User: How does a small helical binder cover a surface where greasy side chains lie right beside charged ones, without burying a charge that has no partner? My target is a DinB-like domain-containing protein from Planctomycetia, and the binder has 70 residues.

Target sequence: MADKTLLMLLDDVRTKTLNDLKGLDEAQARWAPSNLQNSCLWHGGHSYVVTEFLTARALGREPKLPEGWLKMFSWESNPAHVSPEAWPPLETVIEALTEQLERFRKLFNSLSDEQLDAPEPGNPIRTVRYGLMHGLHDEARHSGEIKLLRKLMQRTFIVAPASPS

Starting binder: GPVFKSARERAEAELDEIVRNFRDLVRDVRASGGKLSEEQKKRLRQIAMNLISLAFDEDGREAIRDYLAR

In silico complex, binder last:
């Protein structure tokens, strides 16, 4: 039987990430206050890369990583040194996160408690369940950063996205 | 009261396993004539993924730095 709590957490965390990214325009997605470097766009891309990598590690699979995203969105990345044209559009990151959620829902639902309680490949001190939870925990922290950046935008006169047209 | 294993101690233990797995793989590759089989390539890929993901947080990065400073 699938771990229903893990599935609920996957849905809750990713839905919050997506809701906070949707409605931003491209300028808002790339904005950060002057003494910070990581934008909402970066946090979204980071959440994709980290959860993809940790899930793949936990299951002994290969991660589905768009070209350049590991370097651009890893903890070693330096957003200030990425040329503006190198960043993917916000909609591309939203589409990737949405597609990943669909893949992960099917995957997590397919894993039994026995599979989840098994050790990760090459790492007997943590379980598959822990590895999947680790990715969700990391995203939850970054989803909070996105929420904070949205609040800071409003207080520095960068308001909700402009009217559609 | 009792203290749970710290995040740093877990990171150090993970690194120890990564290093052991790498040493075992090198030994096995040498014993089989020095060419990586498909199974051995899969083992190497997993070792690399475990090391890269260990560096995603500060405790893992510090464990790696301390290991390299030895």
């Amino acid at each position: 039987m699938a771990d229903k709590t893990l599935l609920m957490l996957l849905d809750d965390v990713r839905t919050k990430t997506l809701n906070d990214l949707k409605g931003l325009d491209e300028a808002q997605a790339r904005w950060a206050p002057s003494n910070l470097q990581n934008s909402c766009l970066w946090h979204g891309g980071h959440s994709y890369v980290v959860t993809e990598f940790l899930t793949a590690r936990a299951l002994g699979r290969e991660p589905k990583l768009p070209e350049g995203w590991l370097k651009m969105f890893s903890w070693e990345s330096n957003p200030a040194h990425v040329s503006p044209e190198a960043w993917p559009p916000l909609e591309t990151v939203i589409e990737a996160l949405t597609e990943q959620l669909e893949r992960f829902r099917k995957l997590f639902n397919s894993l039994s408690d026995e599979q989840l309680d098994a050790p990760e490949p090459g790492n007997p001190i943590r379980t598959v369940r822990y590895g999947l939870m680790h990715g969700l925990h990391d995203e939850a922290r970054h989803s909070g950063e996105i929420k904070l950046l949205r609040k800071l935008m409003q207080r520095t006169f960068i308001v909700a996205p402009a009217s559609p047209s | 009261g009792p203290v749970f294993k710290s995040a740093r101690e877990r990171a150090e233990a993970e690194l120890d396993e990564i290093v052991r797995n790498f040493r075992d793989l090198v030994r096995d590759v040498r014993a089989s004539g020095g060419k990586l089989s498909e199974e051995q390539k899969k083992r190497l890929r997993q070792i690399a993924m475990n090391l890269i993901s260990l560096a995603f947080d500060e405790d893992g990065r510090e464990a790696i730095r301390d290991y390299l400073a030895r």

Expert: It has to match the surface patch by patch. Every structure and outcome here comes from computational prediction, with nothing measured at the bench. Each candidate is compared with the parent sequence, meaning the best design so far.

User: What does R10K do in the binder's first helix?

Expert: It comes out ahead in the prediction and joins the parent sequence. Arginine only grazes target I125 and Y130, whereas lysine rests against I125, perhaps because its slimmer tip fits more easily. Binder E14 trades its salt bridge with target R57 for a hydrogen bond to N123, and binder S53 replaces N50 against R57, so the gain may not be purely local.

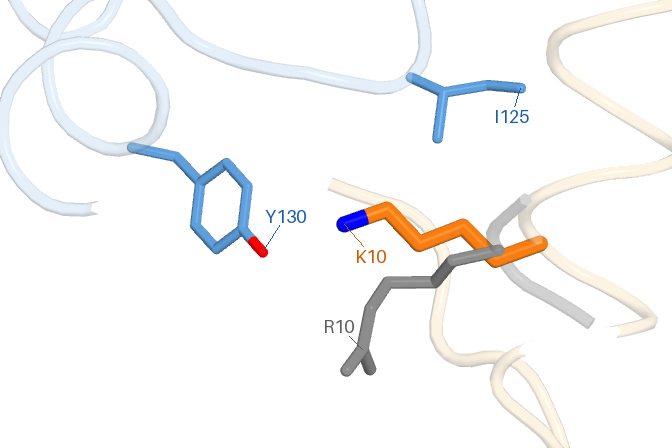
R10K beside target I125 and Y130, with the old side chain gray, the new one orange and target residues blue. The close-ups each come from a single predicted structure, whose polar contacts are dashed; the discussion ignores those that don't recur across predictions.

User: What about N21L/M49W/N50I/F56M?

Expert: This candidate falls far behind, and the prediction cannot place it reliably. In the parent sequence, N21 and N50 hydrogen-bond to the target backbone at G122 and P121, while M49 and F56 cover the patch around target F53. Leucine and isoleucine side chains cannot make those bonds, and the other edits reshape the packing, but no single edit can be blamed.

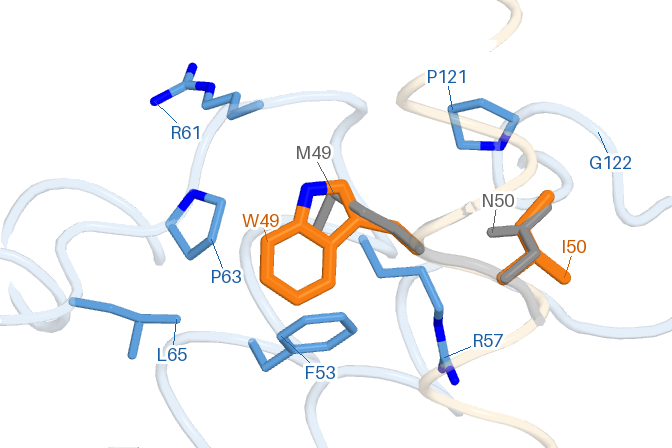
M49W/N50I laid onto the parent pose, near target F53, R57, P63, P121 and G122.

User: And D57F, in the loop after the second helix?

Expert: The prediction is about level, so the edit is not kept. Aspartate has no lasting partner, while phenylalanine reaches target L54, H134 and D138. Among other shifts, binder F56 loses L54, so the gains and losses may cancel.

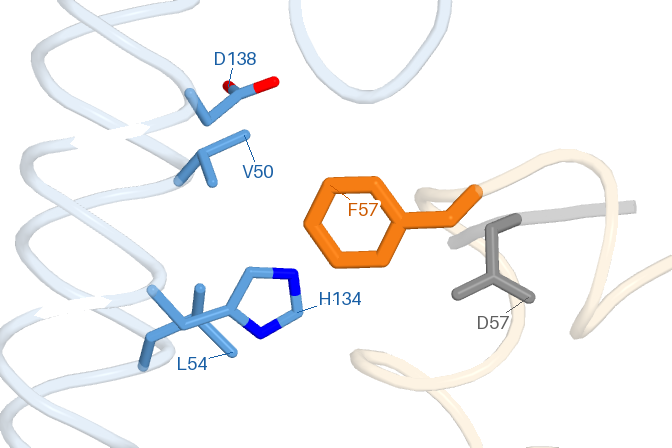
D57F with target V50, L54, H134 and D138.

User: How does F4Y/R45N/Q46D/S53L fare?

Expert: It is predicted to destabilize the complex severely, leaving no trustworthy arrangement. In the parent sequence, F4 touches target I125, R45 pairs with target E62, and Q46 and S53 hydrogen-bond to target R57. Removing the charge at 45 and the small hydroxyl at 53 could both hurt, though the effects are not separated.

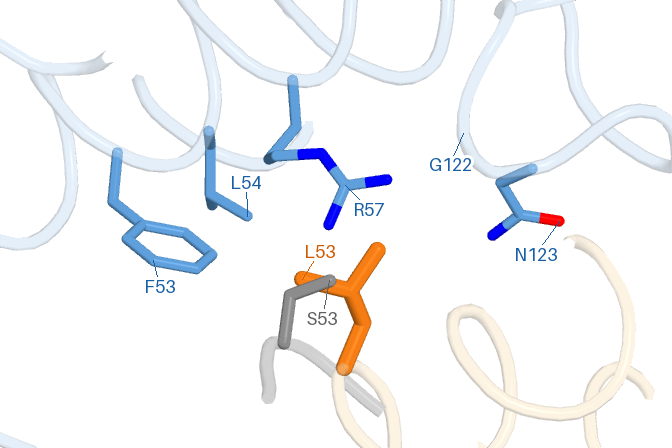
S53L among target F53, L54, R57, G122 and N123.

User: What happens with E17Q/A55L/D57F?

Expert: Together they are predicted to stabilize the complex, and all three are carried forward. Binder Q17 lies on target P124 as glutamate did. Alanine 55 only brushes target E76, but leucine reaches W75, and binder F57 again meets L54, H134 and D138. Binder F56 also gains target L70, and binder R61 gains W75. Broader hydrophobic coverage is a plausible reason, although D57F alone makes no clear difference.

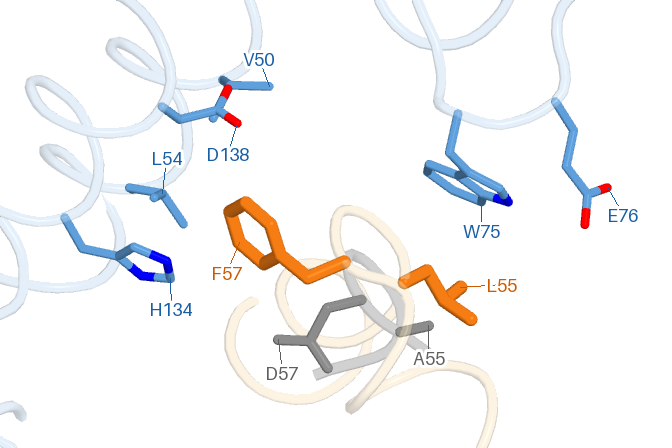
A55L/D57F with target V50, L54, W75, E76, H134 and D138.

User: And K10R/R20K/Q46M/A48E?

Expert: This candidate comes out ahead in the prediction and becomes the parent sequence. The restored R10 now lies against target Y130 and hydrogen-bonds to it. M46 gives up glutamine's bond to the target R57 backbone and its contact with P121, settling against R57 and G60. Binder N50 exchanges its bond to P121 for one to target R126. Positions 20 and 48 have no consistent target partner before or after. The credit belongs to the group, so this does not show that arginine beats lysine at 10.

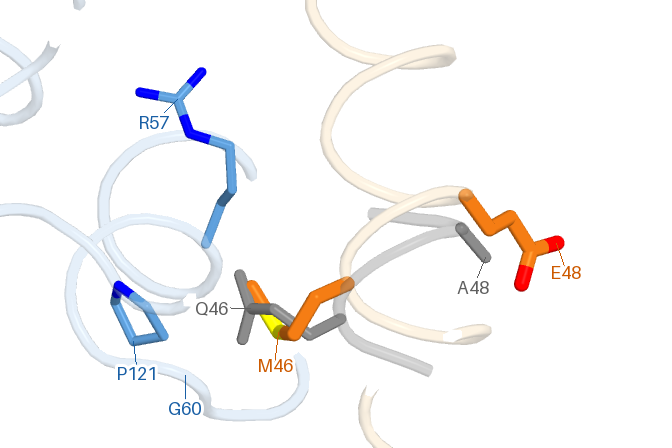
Q46M/A48E, shown with target R57, G60 and P121.

User: What does E48R/N50G/S53E/F56M do?

Expert: It comes out behind in the prediction. Binder E53 forms salt bridges with target R57 and R126, but G50 loses asparagine's hydrogen bonds to N123 and R126. M56 retains only target F53 from the broad pocket that phenylalanine fills, and position 48 stays out of contact. The new charge pairs apparently cannot repay those losses.

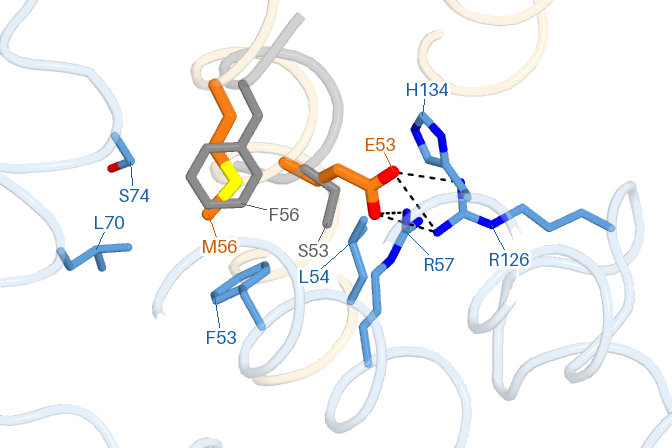
S53E/F56M near target F53, L54, R57, L70 and R126.

User: How about Q17Y/L55A/F57E?

Expert: The prediction puts it far behind. Binder Y17 keeps target P124 and adds I125, but A55 no longer reaches W75. E57 hydrogen-bonds to target H134 while giving up L54 and D138. The likely costs are lost hydrophobic cover and a negative charge near the acidic D138.

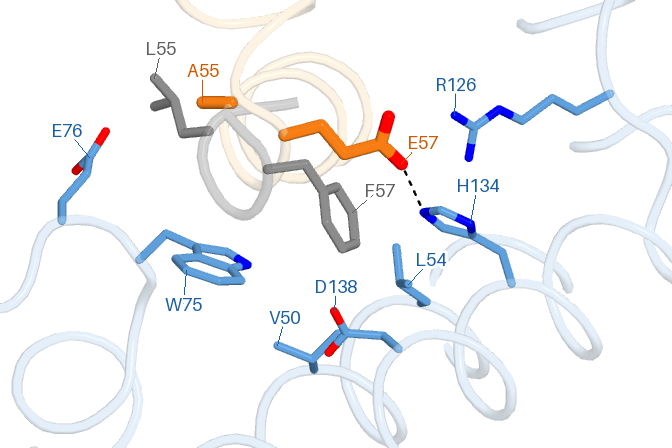
L55A/F57E with target L54, W75, E76, H134 and D138.

User: What does R10L do by itself?

Expert: It is predicted to destabilize the complex. Leucine still leans on target Y130 but cannot hydrogen-bond to it, and the other contacts hold. That suggests the polar, positively charged tip contributes something beyond packing.

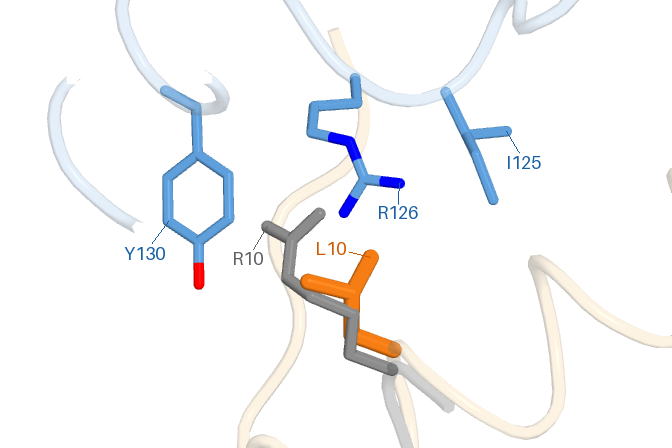
R10L beside target I125, R126 and Y130.

User: And A13M/E14Y/M46V/N50Y?

Expert: This one lands far behind, with no dependable predicted placement. In the parent sequence, A13 just skims target I125, M46 lies on R57 and G60, and both E14 and N50 make polar contacts with target R126. Two bulky tyrosines could crowd that network while removing its negative charge, but this is inferred from the old contacts alone.

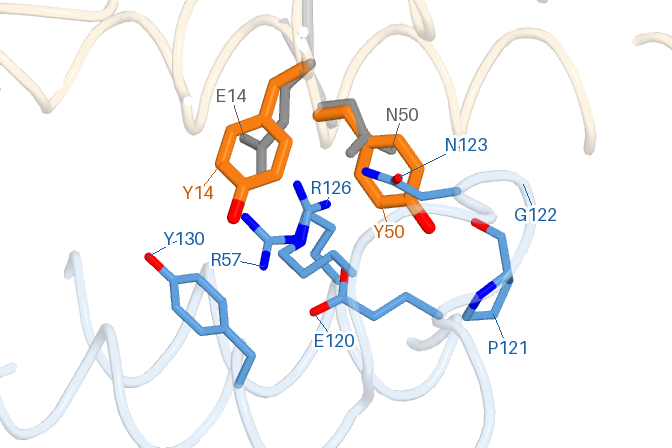
E14Y/N50Y laid onto the parent pose, near target R57, P121, N123, R126 and Y130.

User: What about N50Y alone?

Expert: It comes out behind in the prediction, though less steeply. Tyrosine lies against target R57, P121 and N123 and bonds to the P121 backbone. However, asparagine's hydrogen bonds to N123 and R126 disappear, as does the one from binder S53 to target R57. A compact amide seems to suit this polar junction better.

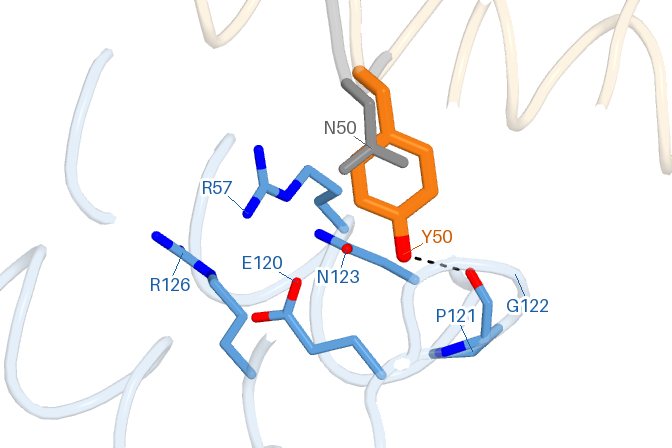
N50Y among target R57, E120, P121, G122, N123 and R126.

User: How does R10F/Q17R/N50A/R61H compare?

Expert: It is predicted to destabilize the complex greatly, and its position on the target is uncertain. The edits remove the groups through which R10 bonds to target Y130 and N50 to N123 and R126. They also alter the binder residues resting on target P124 and W75. Lost hydrogen bonding would fit the single edits at 10 and 50, without proving the cause here.

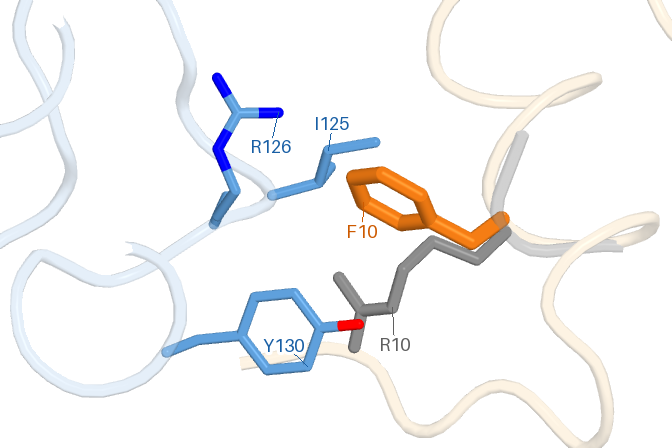
R10F laid onto the parent pose, beside target I125, R126 and Y130.

User: What comes of G1L/I18T/V26I?

Expert: The prediction is essentially unchanged, and the parent sequence stays. Unlike glycine, L1 touches target I125 and T127, while positions 18 and 26 remain without steady partners. Binder F56 loses target V49. An added contact at a chain end, which is often mobile, may be worth little.

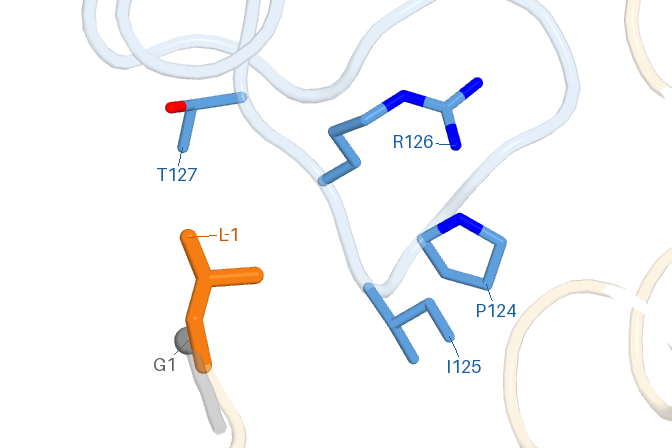
G1L near target P124, I125, R126 and T127.

User: And E14D/N21D/R45M?

Expert: It trails far behind in the prediction, with no credible docked structure. In the parent sequence, E14 and R45 form salt bridges with target R126 and E62, and N21 bonds to the G122 backbone. Aspartate may be too short at 14, it lacks the amide's hydrogen-bond donor at 21, and methionine has no charge to offer at 45. Any of these could matter.

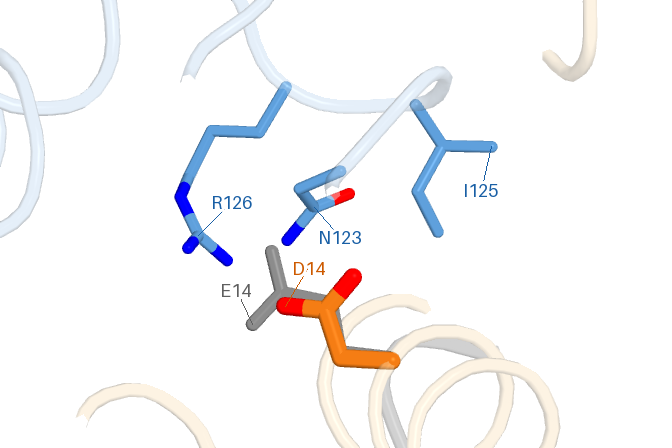
E14D beside target N123, I125 and R126.

User: What does F56Y do?

Expert: It is predicted to destabilize the complex sharply. Phenylalanine nestles among target V49, V50, F53, L54, L70 and W75. Tyrosine instead lies against L70 and S74, with a backbone-to-backbone hydrogen bond to W75. Its neighbours suffer too, as binder L55 loses W75 and binder F57 loses L54 and H134. The greasy pocket probably cannot accommodate the hydroxyl, which displaces the ring.

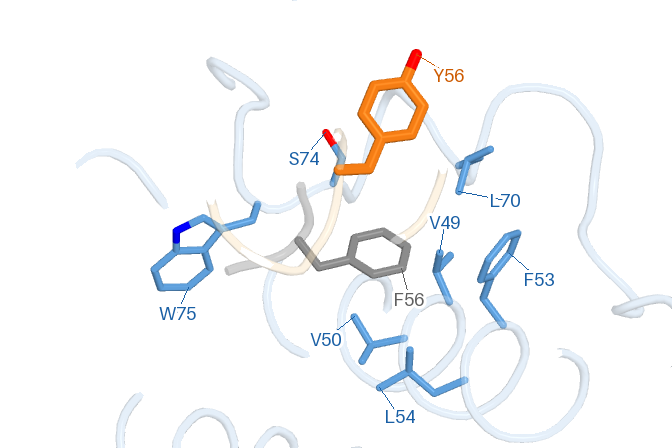
F56Y among target V49, V50, F53, L54, L70, S74 and W75.

User: How about M49F?

Expert: This candidate comes out far behind in the prediction. Methionine fits against target F53, A56 and R57, whereas phenylalanine keeps F53 but otherwise meets E62 and P63. Binder N50 also switches a hydrogen bond from target R126 to R57. A flexible chain seems to follow this surface where a rigid ring cannot.

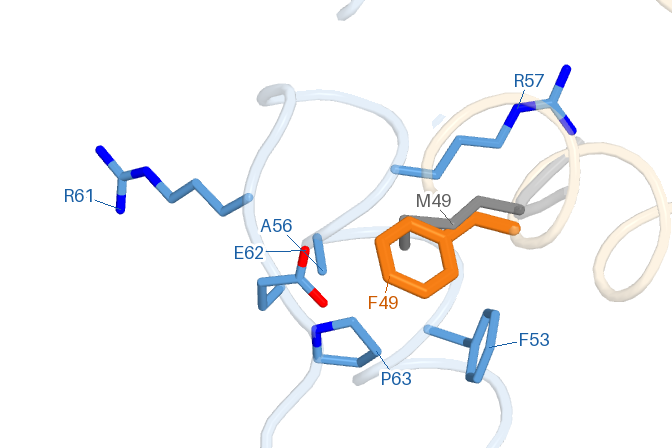
M49F with target F53, A56, R57, R61, E62 and P63.

User: And R10W?

Expert: A large destabilization is predicted, and no reliable pose emerges. Arginine's packing and hydrogen bond with target Y130 come from a slender, charged side chain. Tryptophan may be too broad and rigid to substitute, though there are no new contacts to confirm that.

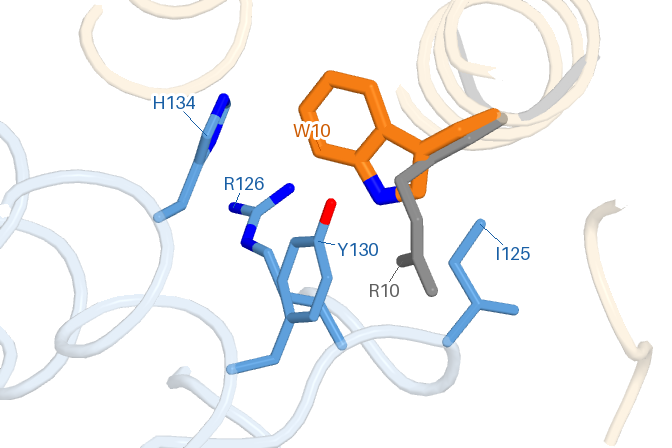
R10W laid onto the parent pose, near target I125, R126, Y130 and H134.

User: Which design is best overall?

Expert: It is the parent sequence reached with K10R/R20K/Q46M/A48E, which comes out far ahead of the start in the prediction and has a confidently modelled interface. Because position 10 returns to arginine, its net edits are E17Q/R20K/Q46M/A48E/A55L/D57F.

Final binder: GPVFKSARERAEAELDQIVKNFRDLVRDVRASGGKLSEEQKKRLRMIEMNLISLLFFEDGREAIRDYLAR

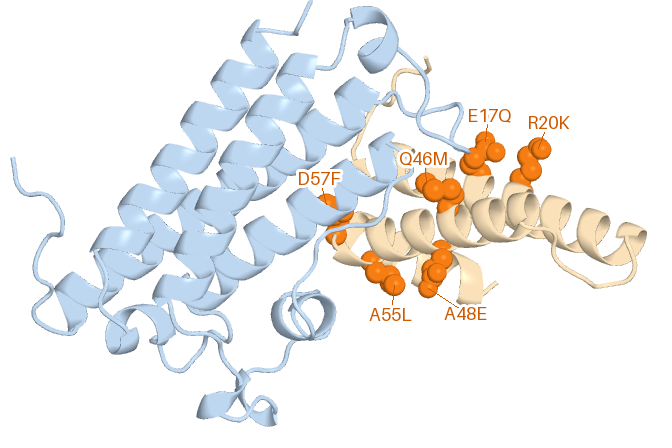
The final complex, with the target pale blue, the binder pale orange and side chains that differ from the start as orange spheres.

User: So what does this target want from a binder?

Expert: The predictions favor a closely fitted hydrophobic face on the binder's second helix. The clearest cases are phenylalanine at 56, in the pocket around target F53, L54 and W75, and flexible methionine at 49. Binder M46, L55 and F57 extend that face, though their support comes only from grouped edits.

Beside it, they favor polar partners: a compact asparagine at 50 for target N123 and R126, and a long, positive side chain at 10 near target I125 and Y130. The best design also pairs binder E14 with target R126, R45 with E62, N21 with the G122 backbone and S53 with R57, although none of these is edited alone.

They disfavor a ring hydroxyl at 56, aromatic bulk at 10, 49 or 50, and exchanging the polar groups at 10 and 50 for greasy ones. Extra contacts at the edge, as at position 1, bring no clear predicted gain.